Side-chain replacements in a minibinder against a Tenacibaculum NUDIX protein

The starting design is a 68-residue minibinder whose three helices, and the loop between the second and third, meet a NUDIX domain-containing protein from an uncultured Tenacibaculum species. All structures and binding outcomes here are computed, and none has been checked by experiment.

Target sequence: MKIVKEYSSGGVIFRKVDNKNKEVLLIRVRKNGFELPKGHIEQGESESQAAIRECKEEVGIINDLVLGDKVGEIAYSFISENKTIQKKVSYYSITFSGVFNYIKPKNTREIIWISERELETIELVNEELRSIIAKCLL

Starting design: VPDEELTPEERFARLLHQMVDVIDRYAREPAEADAGEADRLLDELDDRLPPGADLQDELKRTRRRQRQ

Modelled complex:
Amino acid sequence: MKIVKEYSSGGVIFRKVDNKNKEVLLIRVRKNGFELPKGHIEQGESESQAAIRECKEEVGIINDLVLGDKVGEIAYSFISENKTIQKKVSYYSITFSGVFNYIKPKNTREIIWISERELETIELVNEELRSIIAKCLL
Amino acid sequence: VPDEELTPEERFARLLHQMVDVIDRYAREPAEADAGEADRLLDELDDRLPPGADLQDELKRTRRRQRQ
Repeated sequence: MKIVKEYSSGGVIFRKVDNKNKEVLLIRVRKNGFELPKGHIEQGESESQAAIRECKEEVGIINDLVLGDKVGEIAYSFISENKTIQKKVSYYSITFSGVFNYIKPKNTREIIWISERELETIELVNEELRSIIAKCLL
Repeated sequence: VPDEELTPEERFARLLHQMVDVIDRYAREPAEADAGEADRLLDELDDRLPPGADLQDELKRTRRRQRQ
């Protein structure tokens, strides 16, 4: 069985609602829950460059994103086409300060902003995402 | 040999091409978007992807092949 390693980056896009409250942007691509925008790191690209690019591409936000610190990583494996895929996703905090006016990509089911309270009950495709998201909301 | 004998891989590839075509149509003509078509294709692709697989990466690879 062949092992393939994949390296991706994504973003925890957050915005300030007021002086004390923040919201994080989540997307739903798969039926089973929400996740953070992410994608494969391209040749010649750093982790943080990929995080910003993927956020723009998968959310449809072109401007007003400011890169912050790395928040964490998630690693997991799955089988695809008789190969074992070992995937690692690096997540960066990203501040959004503009007016949210976007055109939802057709391959995305939902895009929402959630509060810290909503984070407790929202369905996530991977529960490890909950701690990563929480780091930016707190 | 009829269409019903496509391998799972061939059927998945056809769905990916259809989805790329829908995305590209929306980009050219947003006002003519058919949200039901995109939703149906997403469901079919979702049903055939393992948990953890990245649909966005698959669509990007498919788009690249179509443009060559």

The binder's first helix lies against target Lys106 and Asn107, and acidic residues on its second pair with target Arg30, Lys31 and Arg109. The loop crosses target Tyr76 and Phe78, and the third helix reaches target Val29, His40 and Glu58. Each variant modifies the working design, the best so far, and is compared with it. Replaced residues belong to the binder, and their contact partners to the target.

The first variant changes glycine 52 to methionine in the loop, where the glycine backbone hydrogen-bonds to Tyr76. The predicted effect on binding is strongly negative. No reliable bound arrangement emerges, perhaps because the loop needs glycine's flexibility or small size.

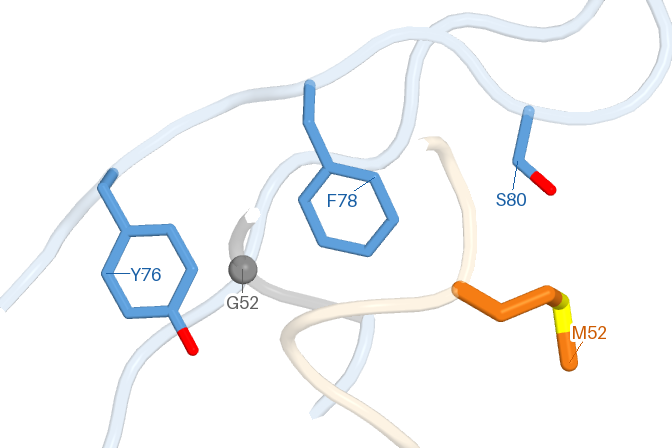
Glycine 52 to methionine, overlaid on the earlier pose near target Tyr76, Phe78 and Ser80, with the old side chain gray, the new one orange and target residues blue. Here and below, any dashes link polar atoms that lie close in one sampled model; the text counts only contacts that most of the models share.

The next variant changes glutamate 9 to arginine and isoleucine 23 to phenylalanine, both in the first helix. Glu9 has no stable partner, and Ile23 rests on Asn107. The pair renders the binder less sticky in the model. Arg9 forms a salt bridge with Glu81 and Phe23 meets Lys106, but binder Met19 leaves Lys106 and Asn107, which may offset those gains.

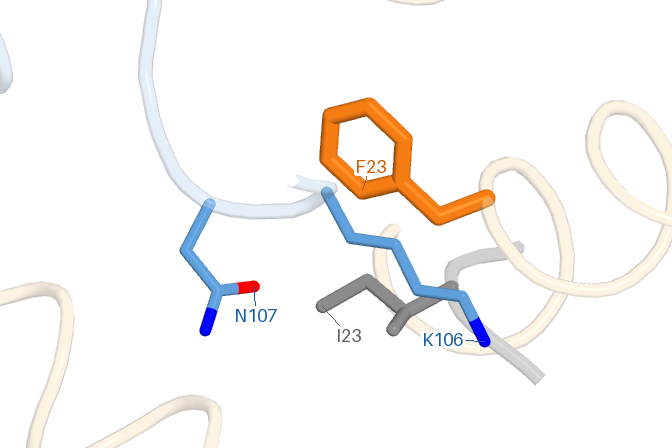
Isoleucine 23 to phenylalanine, beside target Lys106 and Asn107.

Isoleucine 23 to phenylalanine is then tested alone, again replacing the side chain on Asn107. The binder is expected to lose affinity. The ring touches Lys106 and Asn107, while binder Met19 and Leu42 lose contacts there, suggesting that it crowds its neighbors in this pose.

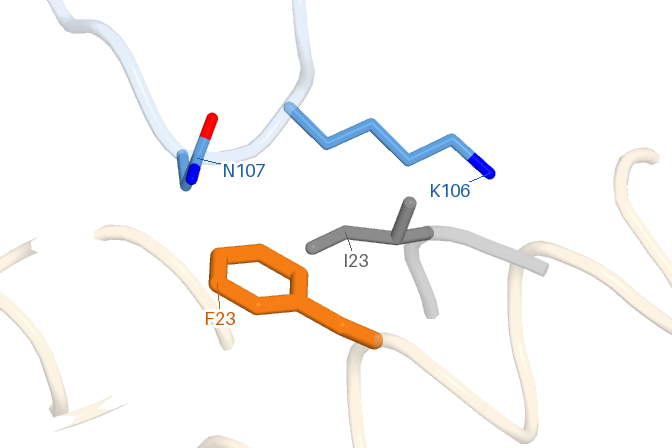
Isoleucine 23 to phenylalanine alone, with target Lys106 and Asn107.

Another variant combines isoleucine 23 to phenylalanine, at the same Asn107 contact, with leucine 41 to glutamate, at a second-helix position without a steady partner. The computed effect is positive, and this becomes the working design. The binder shifts, Phe23 spreads across Lys106, Asn107, Thr108 and Arg109, and binder Asp39 gains salt bridges with Arg28 and Arg109. Glu41 makes no lasting contact, yet it alone distinguishes this variant from the last, so it may indirectly favor a pose that accommodates the ring.

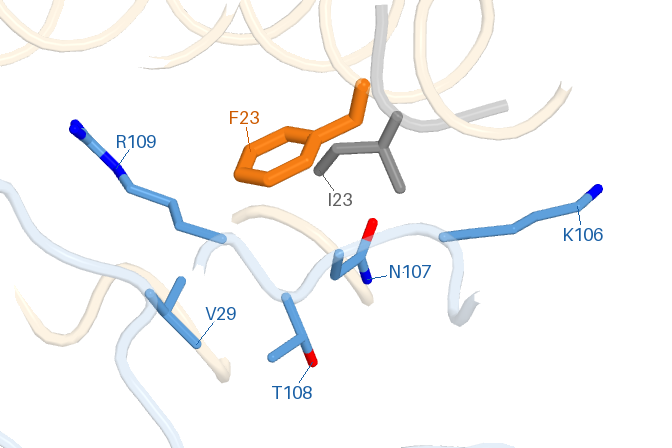
Isoleucine 23 to phenylalanine, with the old binder overlaid on the new pose near target Val29 and Lys106 through Arg109.

Aspartate 47 to glutamate accompanies leucine 55 to glutamine. Asp47 in the second helix pairs with Lys31, and Leu55 in the third lies against Val29 and Arg30. The binder is predicted to be far less sticky. The model finds no convincing pose; a longer acid or a polar group beside Val29 could be responsible.

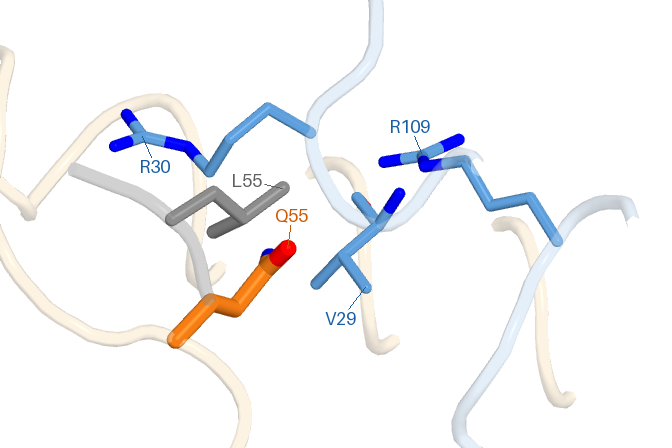
Leucine 55 to glutamine, near target Val29, Arg30 and Arg109.

The second helix next receives aspartate 43 to glutamate and aspartate 47 to isoleucine. Asp43 touches Lys31 and pairs with Arg109, while Asp47 pairs with Lys31. A large loss of affinity is expected. Docking is again uncertain. Isoleucine removes a complementary charge and glutamate moves another, so either may disrupt the fit to this basic patch.

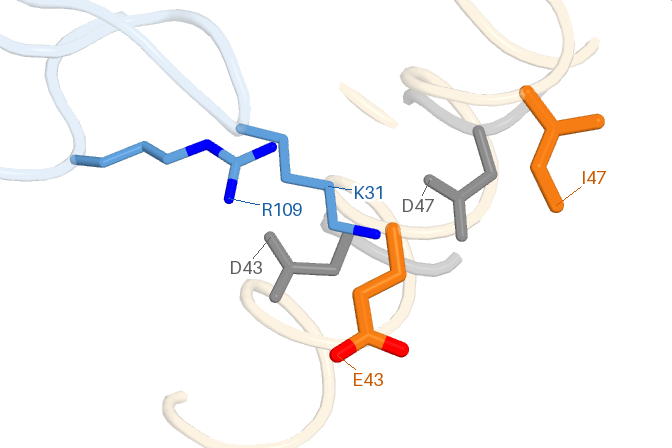
Aspartate 43 to glutamate and aspartate 47 to isoleucine, overlaid on the earlier pose beside target Lys31 and Arg109.

Phenylalanine 23 to histidine is paired with glutamine 56 to arginine. Phe23 covers Lys106 through Arg109, and Gln56 in the third helix contacts Glu35, Leu36 and Lys38. The modelled effect is negative. His23 retains only Asn107. Arg56 packs widely and pairs with target Glu58, but sits near the like charge of Lys38. Reduced ring packing and repulsion are both plausible costs.

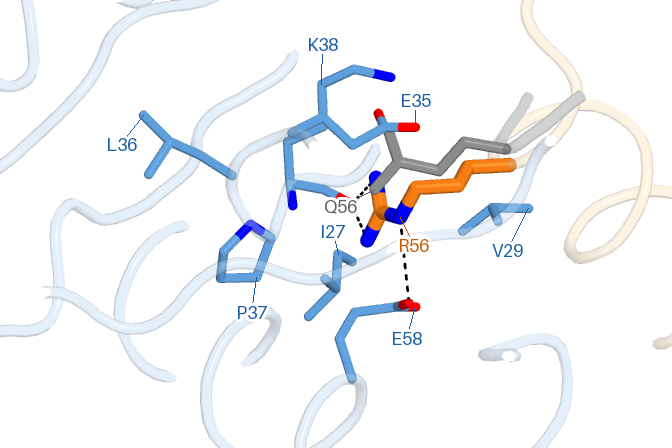
Glutamine 56 to arginine, among target residues including Val29, Glu35, Lys38 and Glu58.

Phenylalanine 12 to tyrosine adds a hydroxyl to a first-helix ring that has no consistent target contact. It renders the binder stickier in the prediction and is carried forward. Tyr12 settles against Ser80 and Glu81, where its polar tip probably suits the polar surroundings.

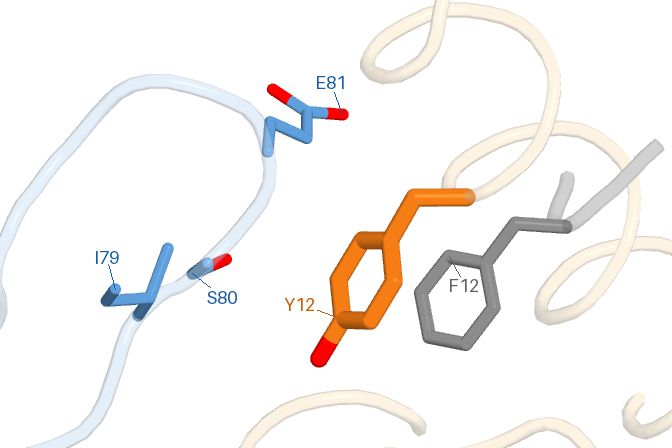
Phenylalanine 12 to tyrosine, beside target Ile79, Ser80 and Glu81.

The following variant changes leucine 49 to threonine and glutamate 58 to aspartate. Leu49 in the loop rests on Arg30, while binder Glu58 lies on Phe78 and hydrogen-bonds to Ser80. Predicted affinity falls sharply. The pose shifts, and although Thr49 holds Arg30, Asp58 has no steady partner. The shorter acid may fail to reach, though neither replacement is tested alone.

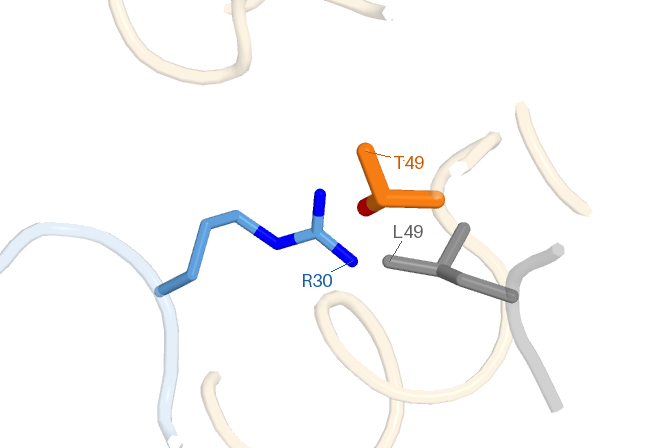
Leucine 49 to threonine, beside target Arg30.

Glutamate 9 to glutamine comes with alanine 27 to glutamine, both in the first helix. Glu9 now touches Glu81 and Asn82, and Ala27 has no regular contact. The computed effect is roughly neutral, leaving the working design unchanged. Gln9 keeps the same partners, while Gln27 hydrogen-bonds to the Lys104 backbone and touches Lys106. These peripheral contacts appear to add little.

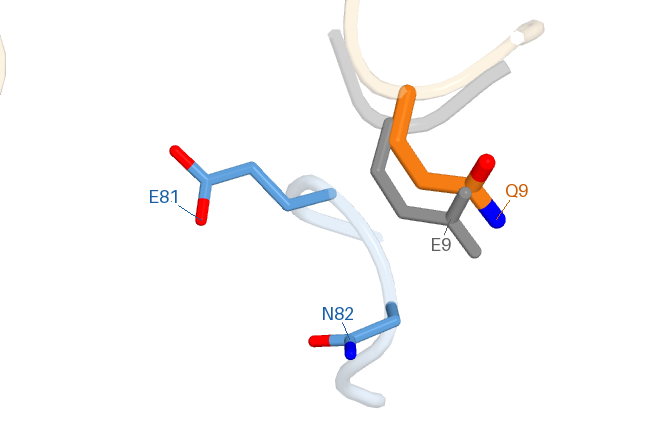
Glutamate 9 to glutamine, beside target Glu81 and Asn82.

The third helix receives aspartate 57 to alanine and glutamate 58 to valine. Asp57 bonds with His40 and Lys87 near the like-charged Glu6, and binder Glu58 contacts Phe78 and Ser80. The modelled binder becomes less sticky. Ala57 merely touches His40 and Val58 disengages, so the lost polar bonds probably outweigh any relief from repulsion.

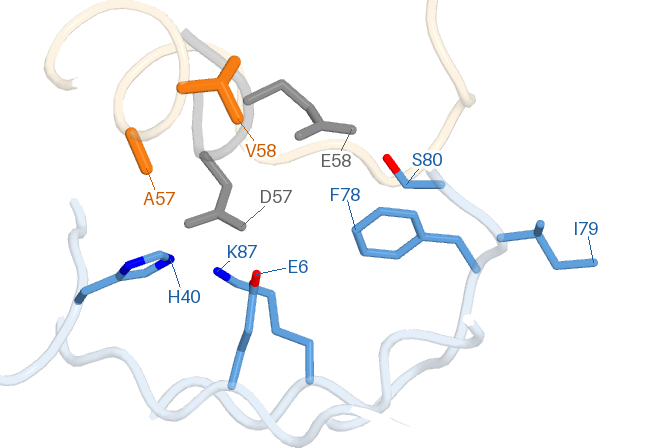
Aspartate 57 to alanine and glutamate 58 to valine, near target Glu6, His40, Phe78, Ser80 and Lys87.

Alanine 53 to tyrosine is combined with leucine 59 to phenylalanine. Ala53 in the loop hydrogen-bonds to Arg30 through its backbone, and Leu59 in the third helix touches Asn107. A loss of affinity is predicted. Both contacts survive and Phe59 adds Val29, so the contacts do not explain the decline.

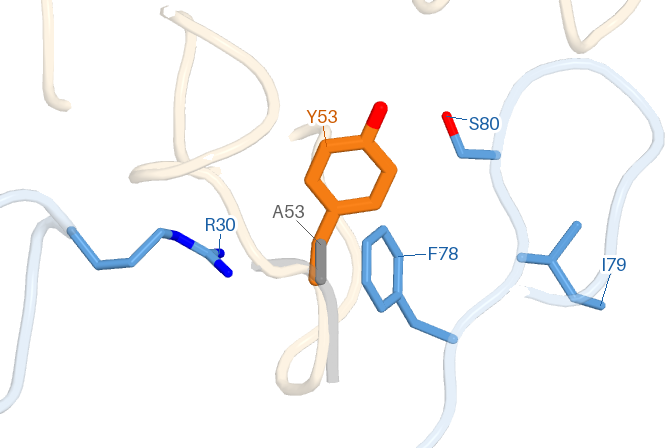
Alanine 53 to tyrosine, near target Arg30, Phe78, Ile79 and Ser80.

Aspartate 54 to histidine alters a loop residue that pairs with Lys38, hydrogen-bonds to Tyr76 and lies against Tyr76 and Phe78, close to Glu35. The predicted effect is strongly negative. His54 contacts Lys38 and Gly39, but the salt bridge and aromatic contacts disappear, and binder Glu9 and Tyr12 leave Glu81. The small acid apparently anchors more than its own loop.

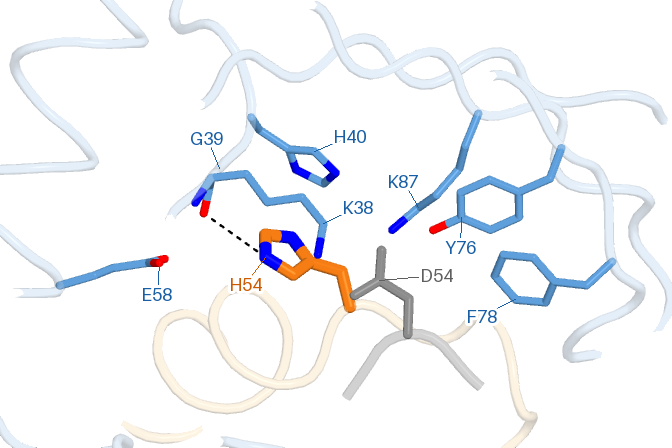
Aspartate 54 to histidine, near target Lys38, Gly39, Tyr76 and Phe78.

Glutamine 56 to serine is tested with lysine 60 to arginine, also in the third helix. Gln56 contacts target Glu35, Leu36, Lys38 and Glu58, while Lys60 bonds to the Lys38 backbone and pairs with target Glu54 and Glu58. The binder is computed to be about as sticky as before, and neither replacement is kept. Ser56 retains Lys38 and meets Val29. Arg60 adds a salt bridge with target Glu57 but approaches Arg53, so gains and losses may cancel.

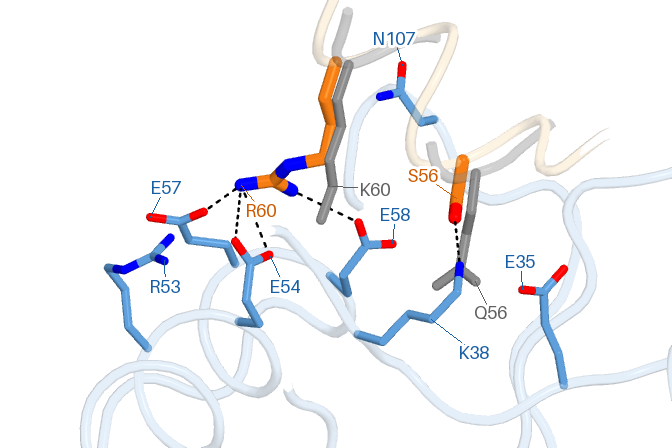
Lysine 60 to arginine and glutamine 56 to serine, near target Lys38, Arg53, Glu54, Glu57 and Glu58.

Tyrosine 26 to leucine is combined with glutamine 56 to serine. Tyr26 in the first helix only grazes Lys104, and Gln56 has the partners just described. The binder is expected to gain affinity, and both replacements enter the working design. Leu26 hydrogen-bonds to Lys104 through its backbone and lies against Arg109, while Ser56 again contacts Val29 and Lys38. A closer fit of leucine may help, but its contribution is not isolated.

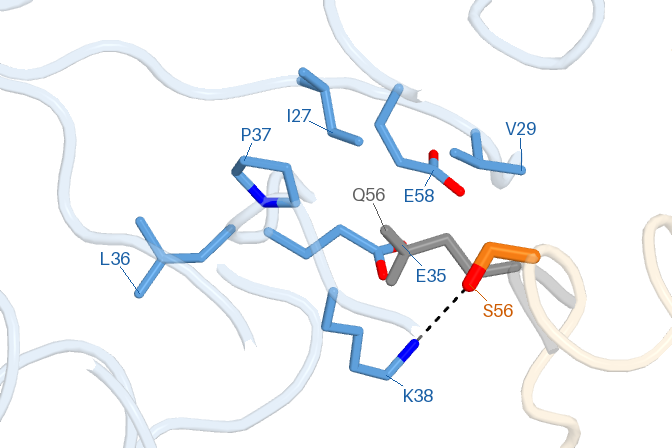
Glutamine 56 to serine, among target residues including Val29, Glu35, Lys38 and Glu58.

Phenylalanine 23 to alanine removes the ring lying across Asn107, Thr108 and Arg109. The modelled effect is negative. Ala23 only brushes Lys106, and binder Leu26 loses Arg109, suggesting that in this pose the ring both fills space and supports its neighbor.

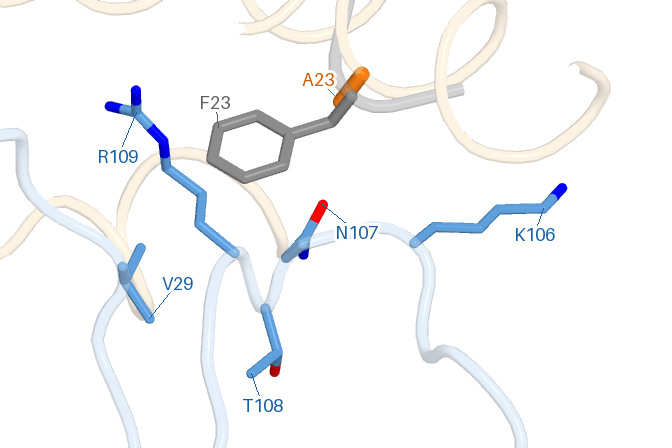
Phenylalanine 23 to alanine, near target Val29 and Lys106 through Arg109.

Proline 51 to glutamate and alanine 53 to arginine replace loop residues whose backbones hydrogen-bond to Arg30. The pair renders the binder less sticky in the prediction. Glu51 has no stable contact, and Arg53 bonds to the Ile79 backbone instead. Losing the hold on Arg30 is a likely cause.

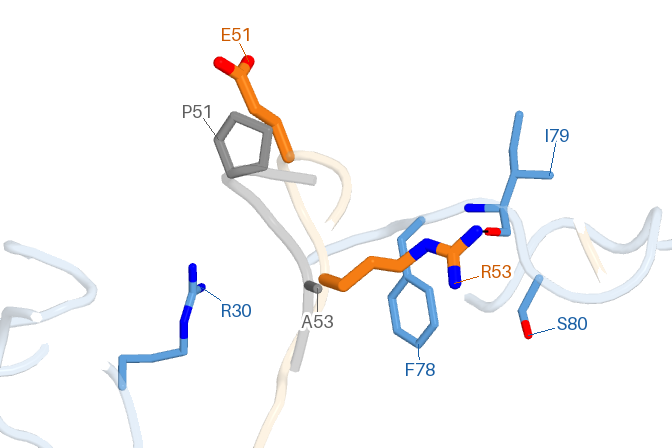
Alanine 53 to arginine and proline 51 to glutamate, near target Arg30, Phe78, Ile79 and Ser80.

The best design overall carries Tyr12, Phe23, Leu26, Glu41 and Ser56. It is predicted to bind far better than the starting design, with a confidently modelled interface.

Final design: VPDEELTPEERYARLLHQMVDVFDRLAREPAEADAGEADRELDELDDRLPPGADLSDELKRTRRRQRQ

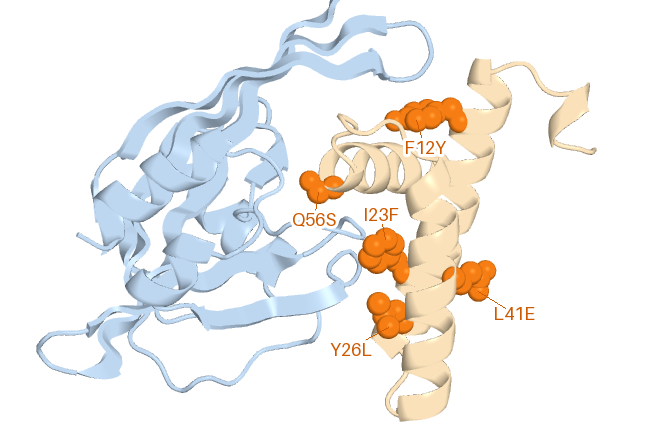
The final complex, with the target pale blue, the binder pale orange and side chains that differ from the start as orange spheres.

Against this target, the predictions favor acidic side chains facing its basic residues: binder Asp39, Asp43, Asp46 and Asp47 toward Arg30, Lys31 and Arg109, and Asp54 and Asp57 toward Lys38 and Lys87. A positive charge at binder position 60 complements target Glu54 and Glu58, and binder Glu58 supplies the reach to Phe78 and Ser80. Packing is favored from tyrosine at binder position 12, leucine at 55 and phenylalanine at 23, the last only alongside Glu41. Leu26 and Ser56 are favored as a pair.

The predictions argue against replacing Gly52 with a bulky residue, exchanging Asp54 for histidine, or shrinking Phe23 once it is seated. On evidence from paired replacements, they also discourage altering binder Asp43, Asp47 or Glu58, or disturbing the loop that holds target Arg30. Added contacts alone do not ensure better predicted binding.